Nanobody replacements at the interface with ribosomal protein L7ae

The starting design is a nanobody that sits with all three CDR loops against the 50S ribosomal protein L7ae from Bacillota. All structures here are computed, and every effect on binding is a prediction drawn from them. Numbering is sequential along each chain, not by an antibody scheme.

Target: MSKIGAYVGLAQRSGSVLYGEDIICEKKNLAKVVLVSSTATDKYKERILKKMSCPVYIVDGLGEALHREGVNAIAITNDNLAKAVVGVLR

Starting design: QVQLVESGGGLVQAGGSLRLSCAASGRTFSNYAMGWFRQAPGKEREFVAAISWGGSSTYYADSVKGRFTISRDNAKNTVYLQMNSLKPEDTAVYYCAASRSYHNIYDEAYVHYWGQGTQVTVSS

The predicted pose of the binder on its target:
Amino acid sequence: MSKIGAYVGLAQRSGSVLYGEDIICEKKNLAKVVLVSSTATDKYKERILKKMSCPVYIVDGLGEALHREGVNAIAITNDNLAKAVVGVLR
Amino acid sequence: QVQLVESGGGLVQAGGSLRLSCAASGRTFSNYAMGWFRQAPGKEREFVAAISWGGSSTYYADSVKGRFTISRDNAKNTVYLQMNSLKPEDTAVYYCAASRSYHNIYDEAYVHYWGQGTQVTVSS
């Protein structure tokens, strides 16, 4: 999903990203949208879904968009950036 | 790409039961939340039921709660709708839907793939 890269990158540079399940869950009231890697296990996807009150999307190419390996999930905490990412995913 | 093909529709008497199936193509079926919608003659298509990627979470439109059950078998790339206690007002074309978002699949704007539909007719 190279389409999300620009907005994910902007979220990273503006400090609007939470990385990984533990931080996302700890600060879940700040999360506007959660993006979970399509390569994550079904168990991981379902666990994240049950913990979040905001929308959760399964996306391809999350590591590429982040320029980081090993991250299975992020939350975007900025409302406008979250809406932009969702718009591209639709 | 994902292709969705519904089957199992037909004519059934009120009070009866029917099971719909939706066969999905593709190695990525488990990355989609799945749902069912229906469209009665002269009405807008409406949400019926949704199920999460791994099947552990479901939700339903109020009009079908307690009578319909959505399930999925990811090994067979298939989603099901078990319809019990059918009423004439359940008469509609039923559509299988796939979305990246379980929370938003009830909104057609978030549906990525649609099936062709299967007719269900419930007679008095």

In CDR1, N31 lies against target S38 and I58 and hydrogen bonds to K45. CDR2 surrounds target E46 with hydrogen bonds, while its W53 rests on target L49, V56 and I58. CDR3 covers target L49, P55, Y57, V86, L89 and R90. This design is the first parent sequence, and a candidate takes over as parent only if it improves on the current one.

With N31D, S101Q and H112N in place, the binder is predicted to bind worse. The original residues contact target K45, Y57 and the L89 backbone, respectively. The candidate cannot be placed reliably, so the cause is unresolved.

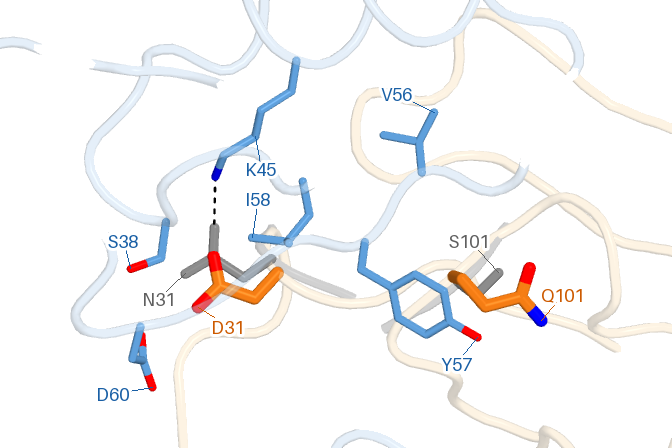
N31D and S101Q near target K45, Y57 and I58, with old side chains gray, new ones orange and target residues blue. Throughout, dashed lines are the polar contacts of just the one model drawn; the discussion ignores those that don't recur across predictions.

For H103T, the computed effect on complex formation is negligible. Histidine rests on target L49 and P55, whereas threonine only grazes them, suggesting that this packing contributes little. The parent sequence stays.

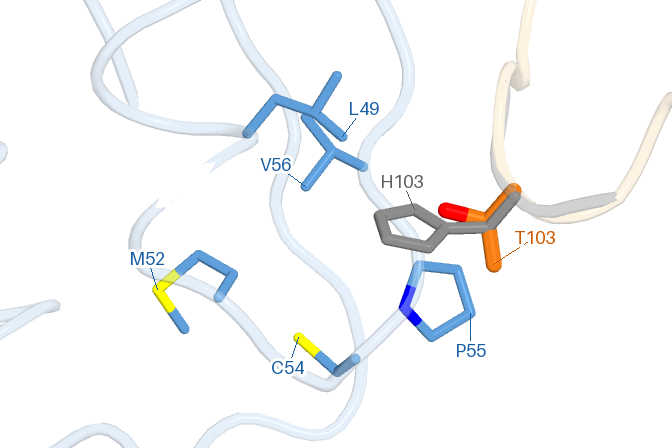
H103T beside target L49, P55 and V56.

Introducing S52T, G54P and N104T lowers predicted affinity. In the parent, S52 and the G54 backbone hydrogen bond to target E46, and N104 to target Y57. No dependable complex emerges. Proline lacks a backbone NH to donate, which may contribute.

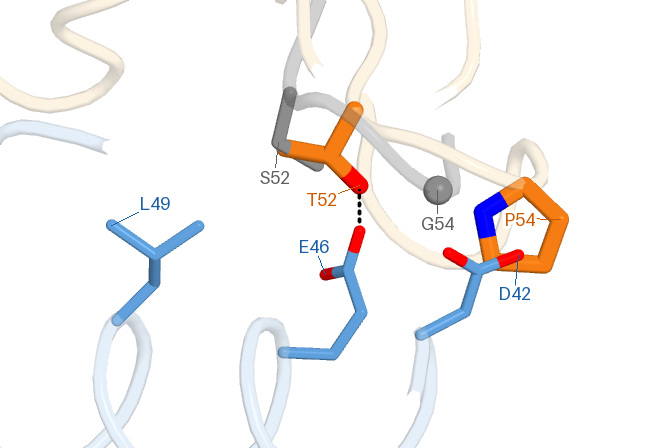
G54P and S52T near target D42, E46 and L49.

Carrying N31W, S101F and Y102I, the binder is expected to bind less well. Its position is uncertain, but tryptophan may crowd the site by target S38 and K45, and isoleucine may not reproduce the tyrosine's contact with target L49.

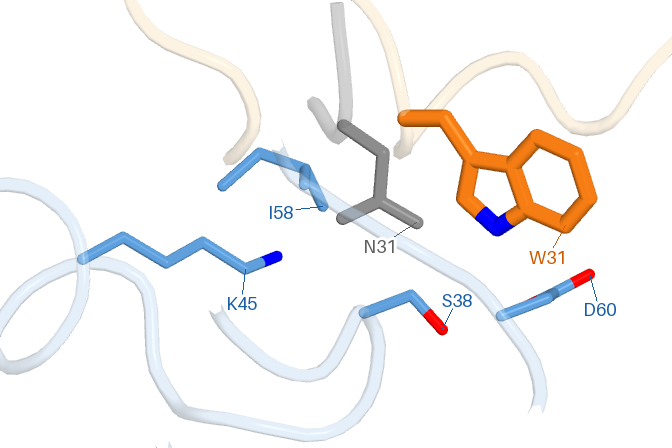
N31W among target S38, K45 and I58.

The modelled consequence of N31W, R100F and S101F is a loss in binding. Aromatic rings replace polar side chains near target Y57 and I58, where binder R100 makes only glancing contact. Without a trustworthy structure, their effects cannot be separated.

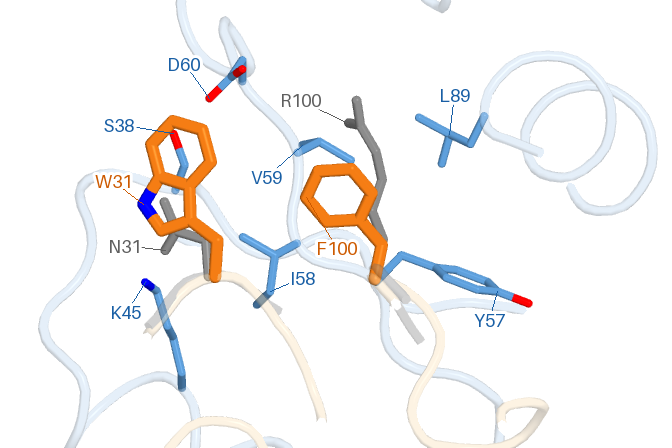
N31W and R100F near target K45, I58 and D60.

Introducing N31F alone reduces predicted affinity. The new arrangement is unresolved, but a phenyl ring cannot make asparagine's hydrogen bond to target K45, a plausible reason for the loss.

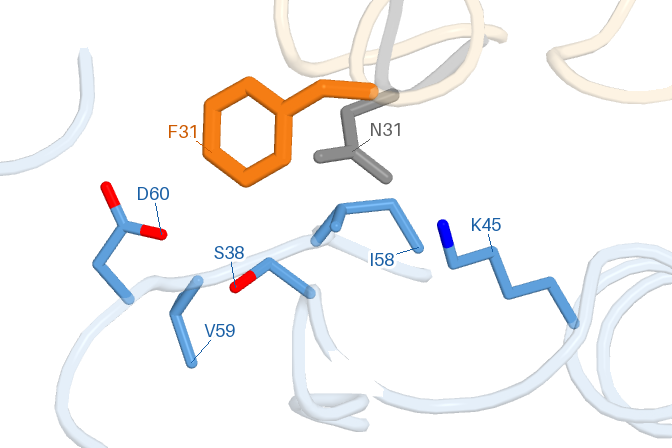
N31F beside target S38, K45 and I58.

With H103T, N104L and A109D, the binder is predicted to bind far better, and this candidate becomes the parent sequence. T103 keeps contact with target P55 and hydrogen bonds to the V56 backbone. L104 trades a hydrogen bond to target Y57 for nonpolar packing against P55 and Y57. D109 forms a salt bridge with target R90, which alanine scarcely reached. Binder R100 also gains packing against target I58, and binder S101 a bond to the target V56 backbone. Since H103T alone was neutral, the gain probably needs at least one of the other replacements.

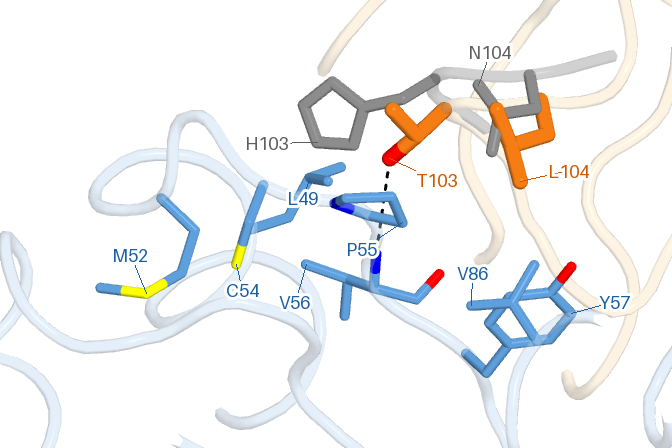
H103T and N104L near target P55, V56 and Y57.

For R100F, T103Y and D109K, the computed result is a large loss in binding. The parent's R100 and D109 pair with target D60 and R90, and its T103 bonds to the target backbone. No reliable placement is found, but removing one charge and reversing the other would presumably break both salt bridges.

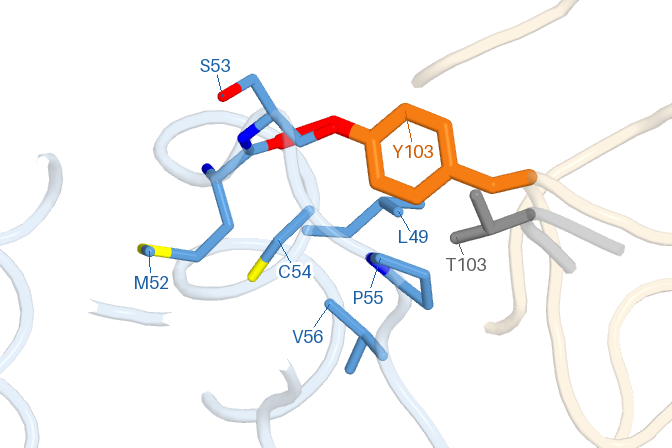
T103Y near target L49, P55 and V56.

Introducing H112Q raises predicted affinity, and the replacement is carried forward. Both histidine and glutamine hydrogen bond to the backbone of target L89, so the contacts do not explain the gain.

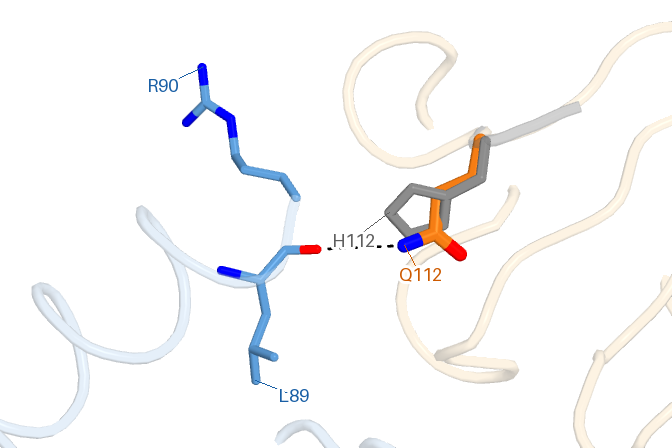
H112Q beside target L89 and R90.

With N31S in place, the binder is expected to bind far worse. Asparagine hydrogen bonds to target K45 and the S38 backbone and lies against I58; serine only brushes them. Binder W53 and R100 lose contacts too. Polarity alone seems insufficient, perhaps because serine is too short.

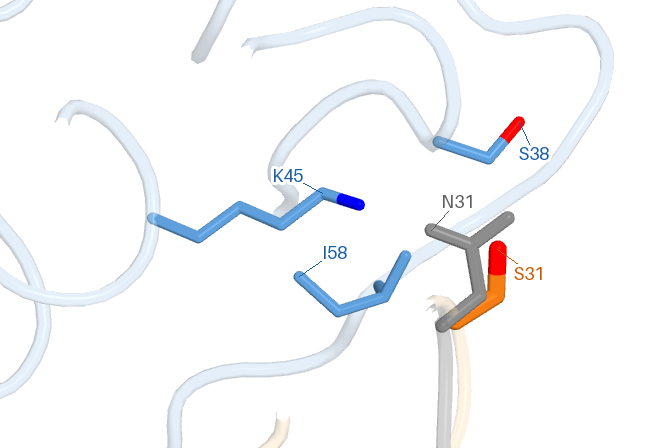
N31S among target S38, K45 and I58.

S30K, N31Y and S101E together bring a large predicted loss in complex formation. No credible complex is available to inspect. Tyrosine may not fit the asparagine site, and glutamate may sit poorly where serine bonded to the target V56 backbone.

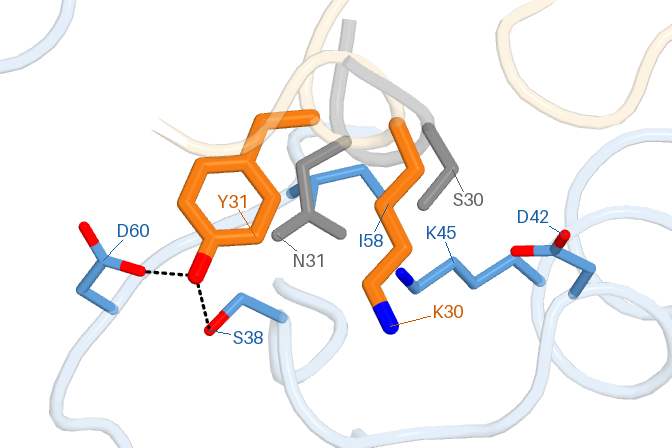
N31Y and S30K near target S38, D42 and K45.

Introducing N31D, S101N and Q112N sharply lowers computed affinity. The parent residues hydrogen bond to the target backbone at S38, V56 and L89, respectively. The new geometry is uncertain, but aspartate lacks the amide donor, and the other replacements alter side-chain reach.

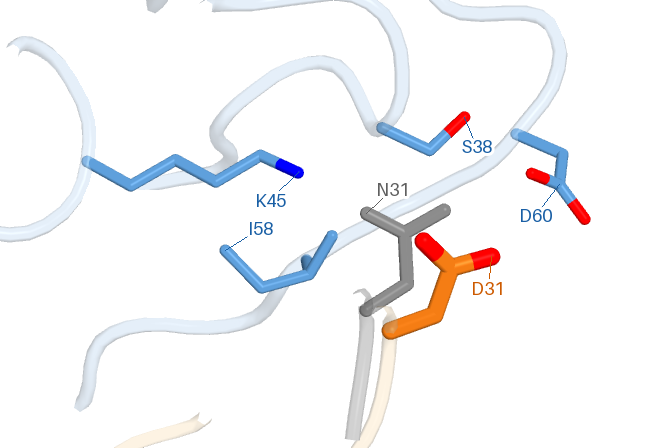
N31D near target S38, K45 and D60.

With R100N, the binder is predicted to bind much more weakly. Asparagine retains the main-chain pairing with target I58 and contact with Y57. It loses the salt bridge to target D60, along with the packing and side-chain hydrogen bond to I58, and CDR2 sheds some packing. Arginine's length and charge both appear useful.

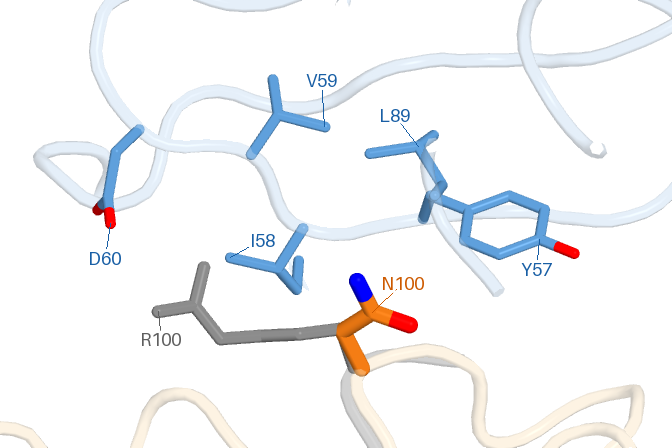
R100N beside target Y57, I58 and D60.

The modelled effect of S52N, S57Y and L104F is a large loss in binding. The new tyrosine leans on target E46, but binder positions 52 and 53 lose their hydrogen bonds to it. F104 finds no stable contact where leucine covered target P55 and Y57. Either disruption could contribute.

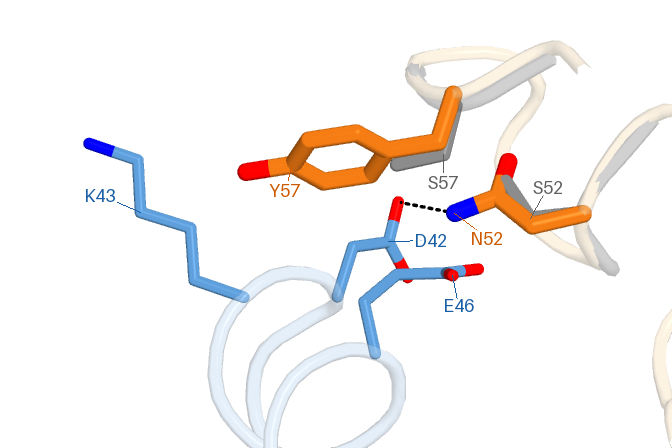
S57Y and S52N near target D42, K43 and E46, with the old binder superposed on the new pose.

Introducing S52N, S56E and Y102F greatly reduces predicted affinity. Both serines hydrogen bond to target E46 in the parent. The candidate has no well-defined position, though a glutamate next to that carboxylate would be expected to repel it.

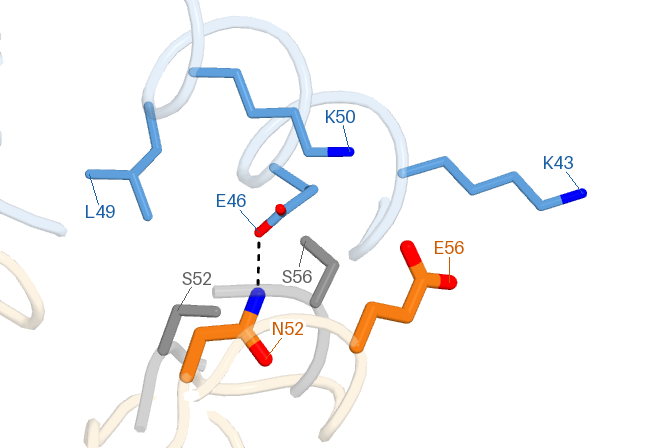
S56E and S52N near target E46, L49 and K50.

With G55S, S57R and Y102K, the binder is expected to bind far worse. In the parent, the G55 backbone bonds to target E46 and Y102 rests on target L49. The complex is too uncertain to interpret, but serine might strain the glycine turn, and lysine is a poor partner for leucine.

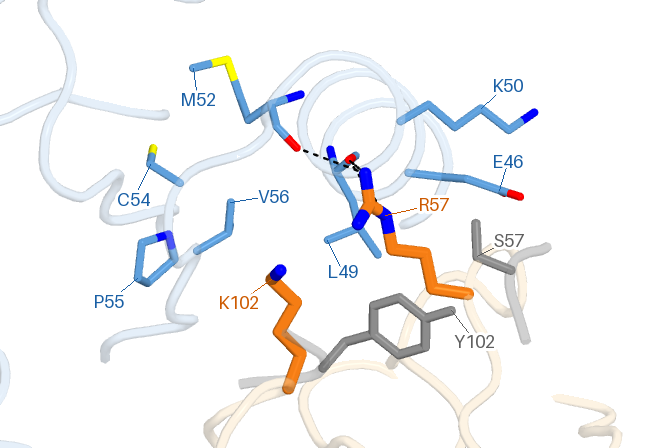
Y102K and S57R near target E46, L49 and K50.

For T103N, the computed consequence is a loss in binding. Asparagine keeps threonine's contacts with target P55 and the V56 backbone, so the local picture offers no explanation. Elsewhere, binder W53 and R100 lose packing against target K45 and I58, possibly reflecting a small shift.

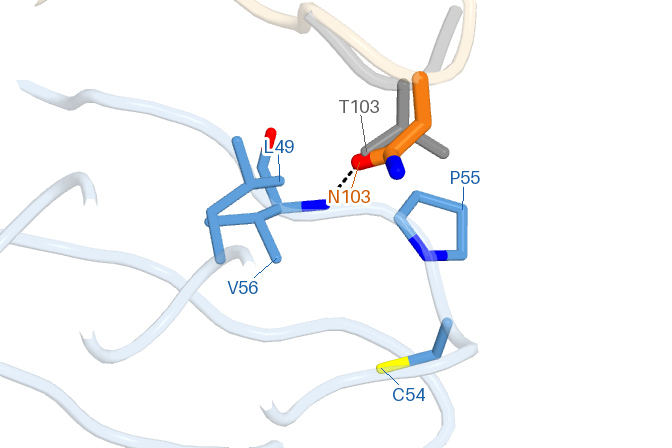
T103N beside target P55 and V56.

Introducing S101W raises predicted affinity, and the replacement is kept. Serine touched target Y57 and bonded to the V56 backbone. Tryptophan spreads across target V33, P55, V56, Y57, V86 and L89 and hydrogen bonds to the L89 backbone. Covering this hydrophobic patch apparently outweighs the contacts lost by binder T103 and L104.

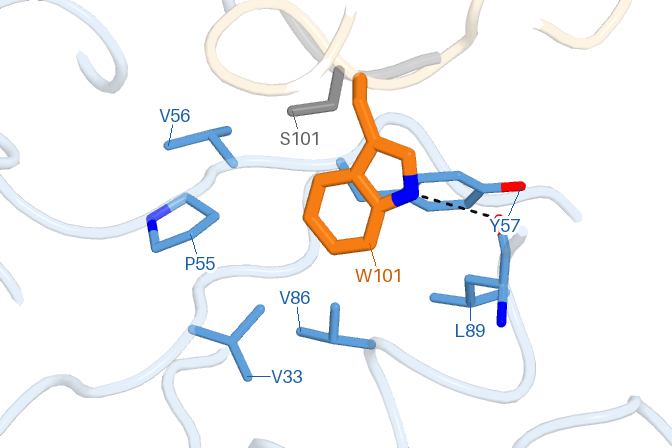
S101W among target V33, P55, Y57, V86 and L89.

This last candidate is the best overall and is predicted to bind far better than the starting design, with a confidently modelled interface. It carries S101W, H103T, N104L, A109D and H112Q.

Final design: QVQLVESGGGLVQAGGSLRLSCAASGRTFSNYAMGWFRQAPGKEREFVAAISWGGSSTYYADSVKGRFTISRDNAKNTVYLQMNSLKPEDTAVYYCAASRWYTLIYDEDYVQYWGQGTQVTVSS

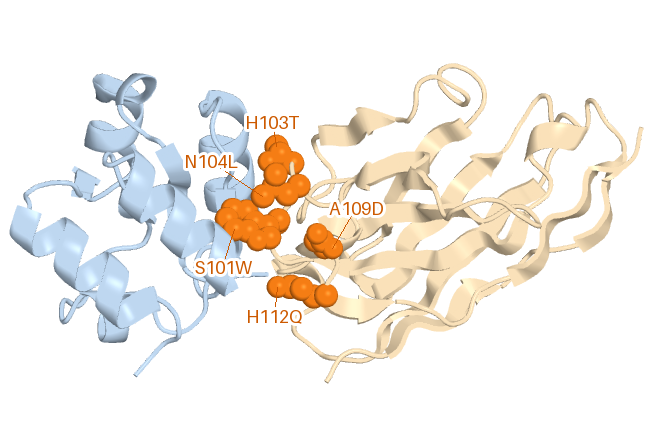
The final complex, with the target pale blue, the binder pale orange and side chains that differ from the start as orange spheres.

The predictions favor a binder that combines precise polar contacts with hydrophobic coverage. Binder position 31 suits asparagine, whose amide spans target S38 and K45, and position 100 suits arginine, which reaches target D60. In CDR2, the serines and glycines that hold target E46 are best retained, with W53 against target L49, V56 and I58. In CDR3, tryptophan at 101 suits the patch around target Y57, V86 and L89, flanked by binder Y102, L104 and Y110. L104 and D109 are supported only as part of a group with T103, while Q112 helps on its own; of these, only L104 remains among the main final contacts.

The predictions disfavor serine or an aromatic ring at binder position 31, and asparagine at 100 or 103. Combined replacements also suggest avoiding proline, added bulk or negative charge in the loop around target E46, and positive charge facing target R90.